The target was the bacterial hydrogenase maturation factor HypA.

Target sequence: MHEMSIAQSIVDIVEKEMASHGVEQLKAVNISVGKWAAVVPEQLAFCFSMLTADTNMAGATLSIREVPLGYTCSGCGAEFTAGEMSIVCPRCGDTHIDLTSGRELSIESIEVAD

Starting antibody Fv, numbered sequentially along each chain: VH: QVQLQESGPGLVKPSETLSLTCTVSGGGASVGKGSWGWIRQPPGKGLEWIGSIYKGGITYYNPSLKSRVTISVDTSKNQFSLKMNSMTAADTAVYYCARLQRMISLSGPPYTEITFKYWGQGTLVTVSS VL: QSALTQPPSVSGAPGQRVAISCTGSSAYIGPDNSVHWYQQLPRTAPKLLIYGNKLRRSGVPDRFSGSQSGTSASLVITGLQPEDEADYFCQSYNESTGISVFGTGTKVTVL

Predicted structure:
């Protein structure tokens, strides 16, 4: 399952960081997920809860922030966001625009249960 | 769920030592397993961090107060305490105890952040002769 | 002389947008730390509102948002409500020294 594999990768990274910082118990993991990351947030959170249930991460929340599509225009350098795929710069009309955000799947922070 | 309650004298004479206690209750909370802080607020003014005690007993204090402040933990009573020597009228304030929440940022090179997530209701301490 | 400086007051009519700045040295606002925000309603203890620059505490309405750029951070309230009238404090932590600092505080008045 795609979300299960992603959740396992998150667990592995977080476990490493917990060990590095002497963290015994986890409260939350804050992640960012791009609109085009091809991930179902609710399914990812469920997989995370299953993988952590019998670990020192048990009860921790996977908090997911959705990142909108972001672009940079090669013609004028404008940066803009859009709710769906964009093909033109809203400032200068150039069609040479690059997607610069919206595909993320990254761990932003962890919250420690002290 | 975690609850914090400050207790101690409301009136202290100049040059004397303030002694405040924070009782930790609720949510199965153990003072020995958390990190705790003291913050004060003079009437009508802003917040000033006094100091913090971390799990394991390490303390950090506001440099402007460090010479006269001690924070300690009593696990048998599920309490932590503030002692502040040589009180003056400038020390008149509401004193809050708080539970720290530690966060580790991983979006770049890792760094630790500290917030004050749970607060007591505060207790007014007046320094007057 | 505070390490974190905020405007003393800001005001807005209901429904408007207000912004509160928090500025400081790179020891407290920079690439190696985050800014956190507290709301203090009259005669109550402060309440953590925003942490990690932009994460809302559970139960905080999405009309509250935070950001950080350079040595400055900002708390923005959109759709201002009468119940938002309070004092707001930024806070930072320096991992190298273990020192926490609060900003000078901003009173938000709803007109």
């Amino acid at each position: 399952m795609h979300e299960m594999s992603i959740a396992q990768s998150i667990v592995d990274i977080v476990e490493k960081e917990m060990a590095s910082h002497g963290v015994e118990q986890l409260k939350a993991v804050n992640i960012s997920v791009g609109k085009w990351a091809a991930v179902v947030p609710e399914q990812l959170a469920f997989c995370f809860s299953m993988l952590t249930a019998d670990t020192n991460m048990a009860g921790a929340t996977l908090s997911i922030r959705e990142v909108p599509l972001g672009y940079t225009c090669s013609g004028c350098g404008a940066e803009f966001t859009a709710g769906e795929m964009s093909i033109v710069c809203p400032r200068c009309g150039d069609t040479h625009i690059d997607l610069t955000s919206g595909r993320e799947l990254s761990i932003e922070s962890i919250e420690v249960a002290d | 769920q975690v609850q914090l309650q400050e207790s101690g004298p409301g009136l202290v004479k100049p040059s004397e030592t303030l002694s405040l206690t924070c009782t930790v209750s609720g949510g199965g909370a153990s003072v020995g397993k958390g990190s705790w802080g003291w913050i004060r607020q003079p009437p009508g003014k802003g917040l000033e961090w006094i100091g913090s005690i971390y799990k394991g007993g390490i303390t950090y204090y506001n440099p402007s107060l460090k010479s006269r402040v001690t924070i300690s933990v009593d696990t048998s009573k599920n309490q932590f305490s503030l002692k502040m020597n040589s009180m003056t009228a400038a020390d008149t304030a509401v004193y809050y105890c708080a539970r720290l929440q530690r966060m580790i940022s991983l979006s770049g090179p890792p760094y630790t952040e500290i917030t004050f997530k749970y607060w007591g209701q505060g207790t007014l301490v007046t320094v007057s002769s | 002389q505070s390490a974190l400086t905020q405007p003393p007051s800001v005001s807005g009519a209901p429904g408007q947008r207000v912004a509160i700045s928090c500025t400081g040295s790179s020891a407290y606002i920079g690439p190696d730390n985050s800014v956190h925000w507290y709301q203090q309603l009259p005669r109550t203890a402060p309440k953590l509102l925003i942490y990690g620059n932009k994460l809302r505490r559970s139960g905080v309405p999405d009309r509250f948002s935070g950001s950080q750029s350079g040595t400055s951070a900002s708390l923005v309230i959109t759709g201002l409500q009468p119940e938002d009238e309070a004092d707001y404090f930024c806070q930072s932590y320096n991992e190298s020294t273990g020192i926490s600092v609060f900003g000078t505080g901003t009173k938000v008045t709803v007109l």

All structures and binding outcomes below were predicted by a model, not measured.

## Design 1

For heavy-chain R99A, predicted binding was about steady. The CDR-H3 arginine had hydrogen-bonded to the backbone of target D114, whereas alanine made no persistent contact. That bond therefore seemed dispensable here. The starting design remained the running best.

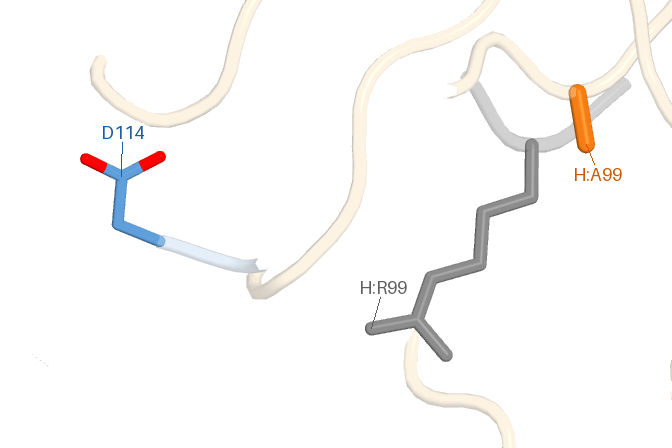
Heavy-chain R99A near target D114, with the old side chain in gray, the new one in orange and the target in blue. In every panel, a dashed line is a polar contact in that particular model; the text goes by what most predictions agree on, which may be fewer bonds.

## Design 2

Heavy-chain R102I was evaluated next, and gave a looser predicted binder than the running best. Isoleucine preserved this CDR-H3 position's backbone hydrogen bond and packing with target V112, but lost the salt bridge to target D114. The missing charge pair may explain the decline, and the swap was dropped.

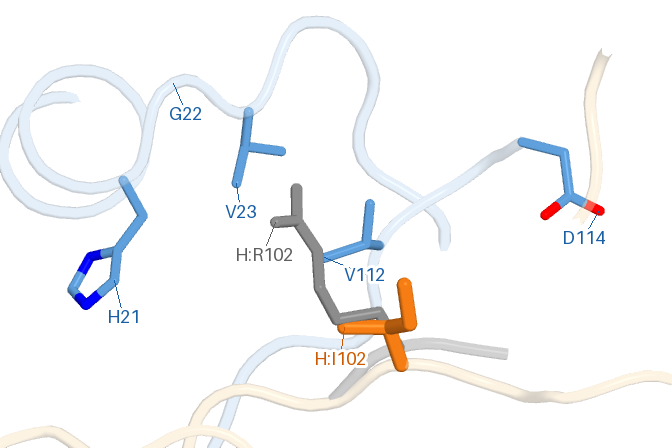
Heavy-chain R102I with target H21, G22, V23, V112 and D114.

## Design 3

Heavy-chain G34D+I104N+S107T was likely a large setback, and was discarded. Beforehand, heavy-chain G34 in CDR-H1 had grazed target D114. In CDR-H3, I104 had packed against target H21 and I110, and the backbones of I104 and S107 had paired with target I110 and E108, respectively. The new complex could not be modelled reliably. A polar asparagine may suit the largely hydrophobic patch poorly, but no swap was isolated.

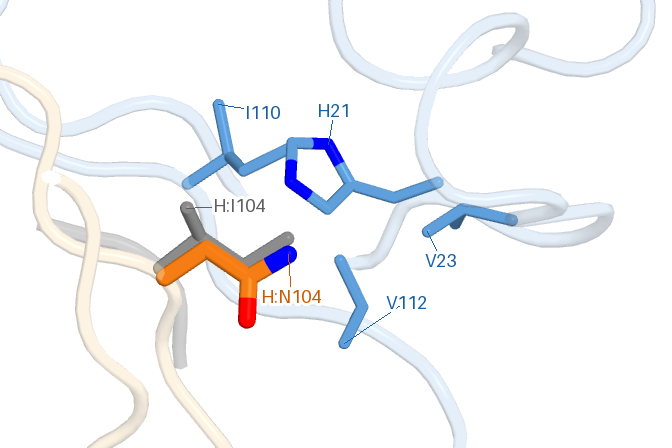
Heavy-chain I104N with target H21, V23, I110 and V112.

## Design 4

Light-chain L55F left the binder's modelled hold on the target tighter. The CDR-L2 leucine had packed only against target N30, while phenylalanine also reached target I31, R65 and E108, suggesting that a broad ring covered this strand surface better. Elsewhere, heavy-chain K55 exchanged its salt bridge to target E24 for a hydrogen bond to the backbone of target D114. This design became the running best.

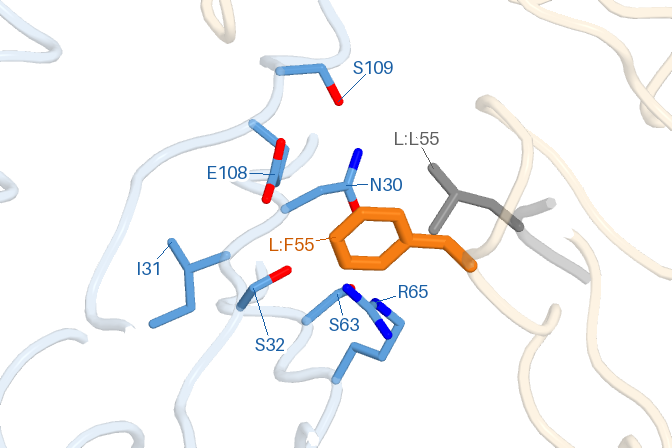
Light-chain L55F among target residues including N30, I31, R65 and E108.

## Design 5

Heavy-chain K55S + light-chain F55Y was computed to be strongly unfavorable. Serine in CDR-H2 still touched target D114 but lost the hydrogen bond to its backbone. Tyrosine gained a hydrogen bond to target E108 and stopped packing against target I31, perhaps because its hydroxyl displaced the ring. Either swap could have been responsible, and neither was kept.

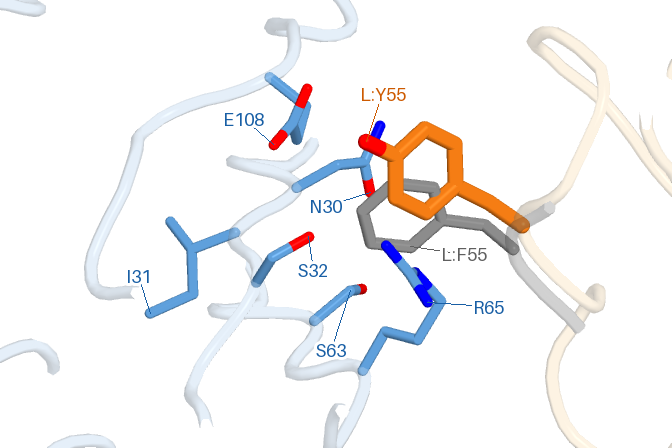
Light-chain F55Y with target N30, I31, S32, S63, R65 and E108.

## Design 6

Our model estimated that heavy-chain K55H+Q101Y diminished binding. Histidine stayed against target D114, and the CDR-H3 tyrosine against target E111. However, the hydrogen bonds that lysine and glutamine had made to the target backbone, at D114 and V112 respectively, disappeared. The rings possibly could not place a donor as the flexible side chains had. The running best was unchanged.

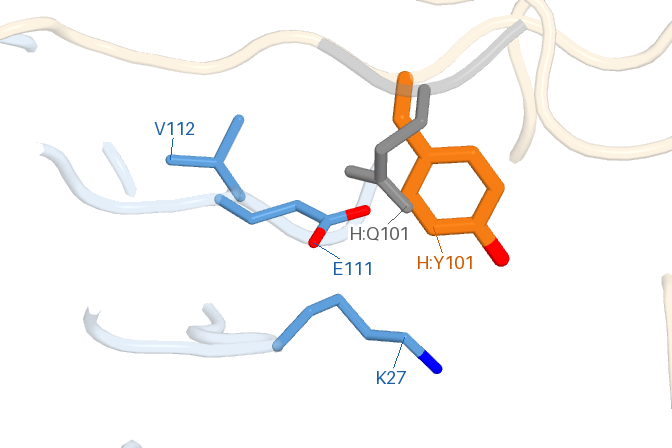
Heavy-chain Q101Y with target K27, E111 and V112.

## Design 7

For heavy-chain G34R+R102H, predicted binding was lower. The new arginine packed against target D114, which glycine had only brushed. Histidine kept the backbone hydrogen bond with target V112 but no longer packed against it. This agreed with a preference for arginine at heavy-chain position 102, although the swaps were not separated. Both were dropped.

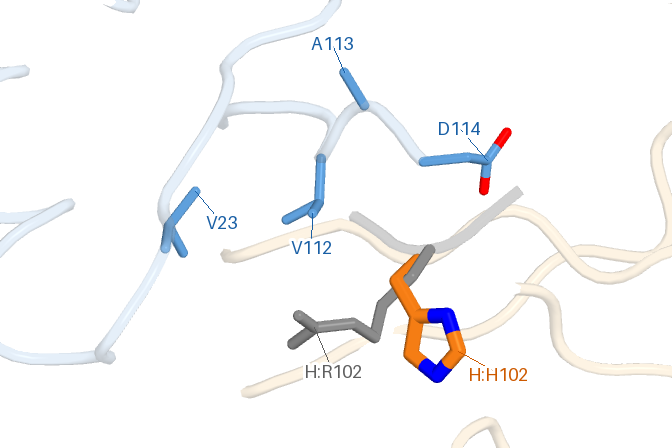
Heavy-chain R102H with target V23, V112, A113 and D114.

## Design 8

Evaluation of heavy-chain M103Y + light-chain K54Y gave a tighter predicted binder than the running best. In CDR-H3, tyrosine lay against target E111 as methionine had. In CDR-L2, tyrosine gave up lysine's salt bridge to target E108 but kept the packing against target R65, now without a positive charge beside it. Heavy-chain Q101 also regained a hydrogen bond to target K27. Relief of repulsion was a plausible contributor, though neither swap could be credited alone. Both were carried forward.

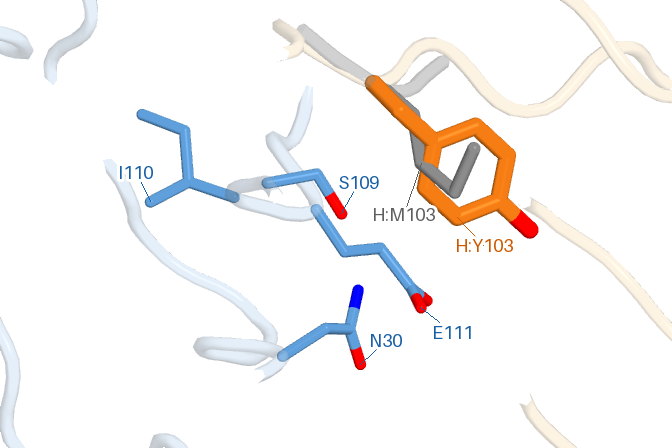
Heavy-chain M103Y with target N30, S109, I110 and E111.

## Design 9

Heavy-chain Y103F + light-chain F55Y was predicted to be a major setback, and was not kept. Phenylalanine retained contact with target E111 and added target S109, while heavy-chain K117 lost a salt bridge to target E111. As in design 5, the light-chain tyrosine gained a hydrogen bond to target E108 and left target I31; here it also left target R65. The recurrence cast suspicion on F55Y without isolating it.

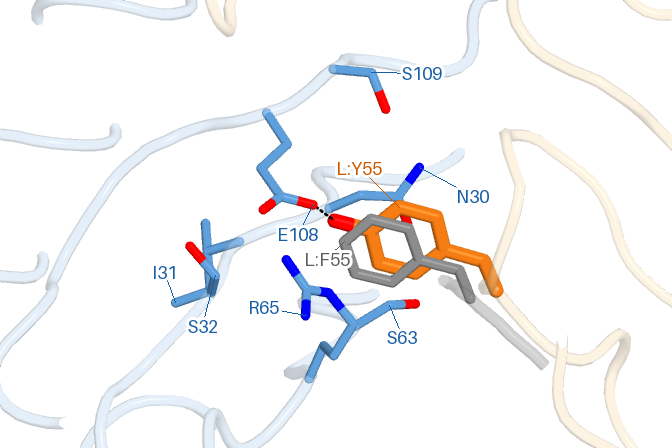
Light-chain F55Y among target residues including N30, I31, R65, E108 and S109.

## Design 10

Heavy-chain Y54P+S107K+E113Y tightened the computed hold on the target. Lysine retained serine's backbone pairing and packing with target E108 and added a salt bridge to it. Further along CDR-H3, tyrosine packed against and hydrogen-bonded to target S109, where glutamate had made no lasting contact. Position 54 in CDR-H2 had no stable target contact before or after. The new CDR-H3 interactions offered the likeliest explanation, and all three swaps entered the running best.

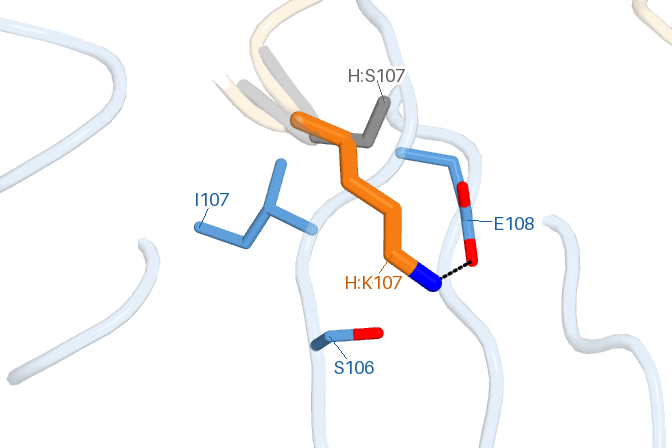
Heavy-chain S107K with target S106, I107 and E108.

## Design 11

Heavy-chain K55R+Y103R+L106V was highly unfavorable in the model, and was discarded. Heavy-chain R55 lacked lysine's hydrogen bond to the backbone of target D114, while heavy-chain R103 added a salt bridge to target E111. The CDR-H3 valine kept leucine's packing against target E17 and I107 and its backbone bond with target E108. These modest changes did not explain so large a decline.

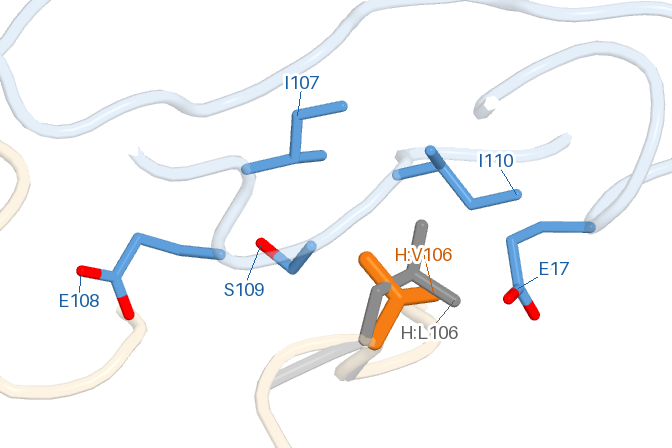
Heavy-chain L106V with target E17, I107, E108, S109 and I110.

## Design 12

Our model estimated that heavy-chain Y103R+K107S + light-chain Y54F greatly diminished binding. The replaced residues had, respectively, packed against target E111, formed a salt bridge with target E108 and rested on target R65. Serine could not supply that salt bridge, but without a trustworthy structure the cause remained open. The running best stood.

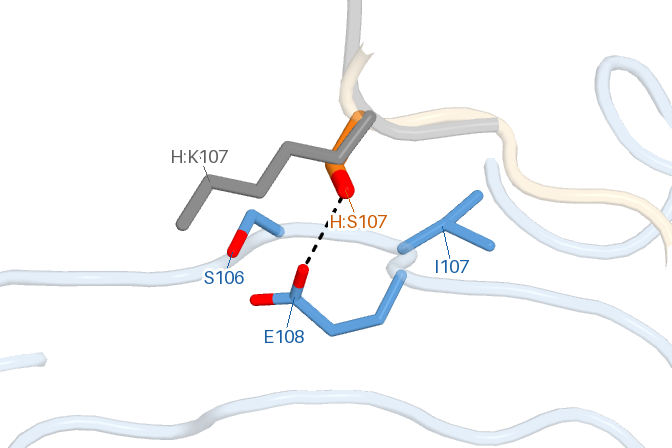
Heavy-chain K107S with target S106, I107 and E108.

## Design 13

For heavy-chain R99P+I104V, expected binding was lower. Proline removed the salt bridge that arginine by then made with target D114. Valine kept isoleucine's contacts with target H21 and I110, but heavy-chain K107 lost its salt bridge to target E108, and heavy-chain P110 left target H21. A constrained backbone or a smaller side chain may have shifted CDR-H3. Neither swap was retained.

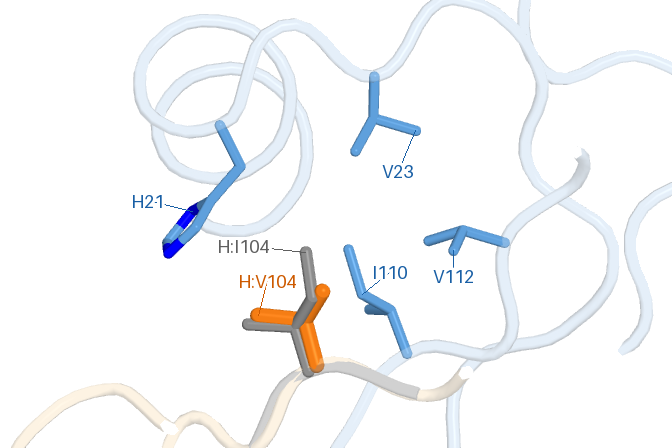
Heavy-chain I104V with target H21, V23, I110 and V112.

## Design 14

Heavy-chain R99N + light-chain Y54I was evaluated, and the resulting binder was predicted to be looser than the running best. Asparagine lost the salt bridge to target D114, while isoleucine packed against target R65 as tyrosine had. Heavy-chain K107 lost its backbone bond with target E108, and heavy-chain P110 its contact with target H21, again suggesting a displaced loop. The pair was dropped.

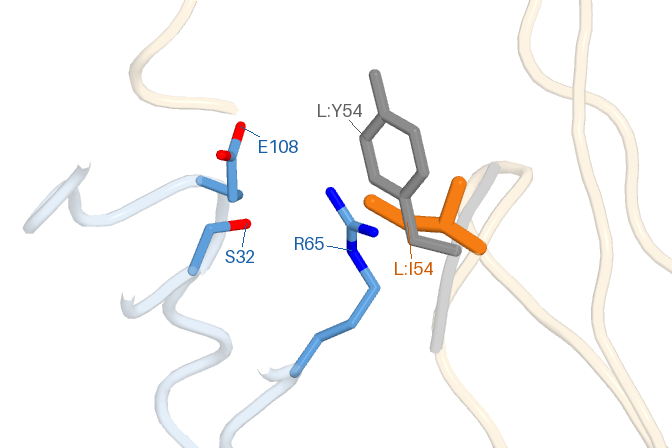
Light-chain Y54I with target S32, R65 and E108.

## Design 15

Heavy-chain Y103R was likely a large setback, and was not kept. Arginine packed against target E111 as tyrosine had and added a salt bridge, so the contacts did not explain the result. Made alone, this swap suggested a shared cause for designs 11 and 12. The cost of removing water from a charged group may have outweighed the new pairing.

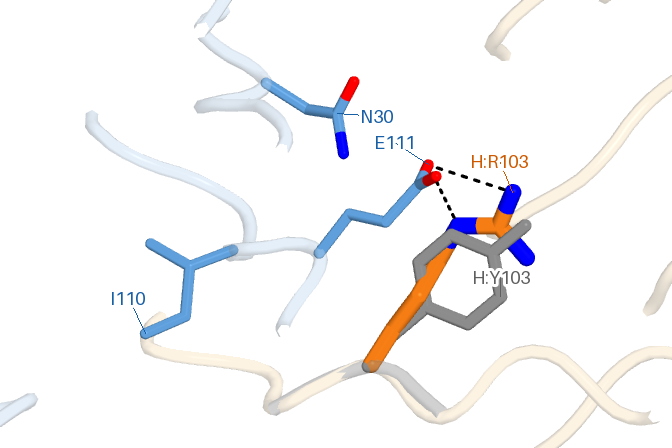
Heavy-chain Y103R with target N30, I110 and E111.

## Final design and target preferences

Design 10 was the best overall, with far better predicted binding than the start and a confidently modelled interface. It carried heavy-chain Y54P+M103Y+S107K+E113Y and light-chain K54Y+L55F.

Final sequence: VH: QVQLQESGPGLVKPSETLSLTCTVSGGGASVGKGSWGWIRQPPGKGLEWIGSIPKGGITYYNPSLKSRVTISVDTSKNQFSLKMNSMTAADTAVYYCARLQRYISLKGPPYTYITFKYWGQGTLVTVSS VL: QSALTQPPSVSGAPGQRVAISCTGSSAYIGPDNSVHWYQQLPRTAPKLLIYGNYFRRSGVPDRFSGSQSGTSASLVITGLQPEDEADYFCQSYNESTGISVFGTGTKVTVL

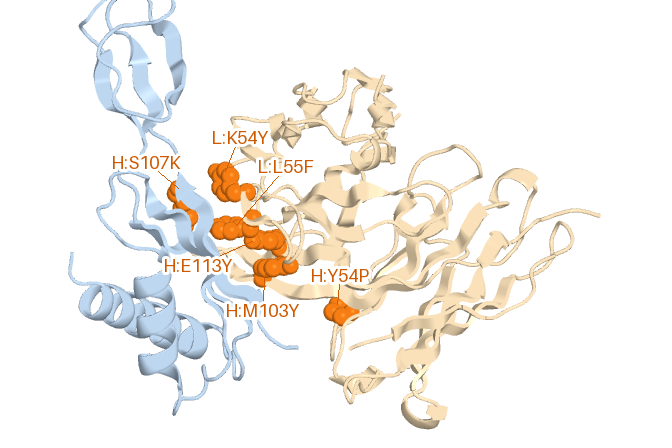
The final complex, with the target in pale blue, the binder in pale orange and side chains differing from the start as orange spheres.

The predictions favored a CDR-H3 that paired its backbone with the target strand from E108 to V112, through heavy-chain positions 102, 104, 106 and 107. The preferred heavy chain had arginine at 102, tyrosine at 103, and hydrophobic I104 and L106 facing the target helix and strand. Its K107 complemented target E108, its Y113 reached target S109, and its K55 and Q101 donated hydrogen bonds to the target backbone. On the light chain, the model favored phenylalanine at 55 across target N30, I31, R65 and E108, and an uncharged tyrosine at 54 beside target R65. Of the retained swaps, only light-chain L55F was tested alone.

The clearest swap to avoid was heavy-chain Y103R, despite its salt bridge. The predictions also argued against replacing heavy-chain R102 and, less certainly, against tyrosine at light-chain 55 or a polar or smaller residue at heavy-chain 104.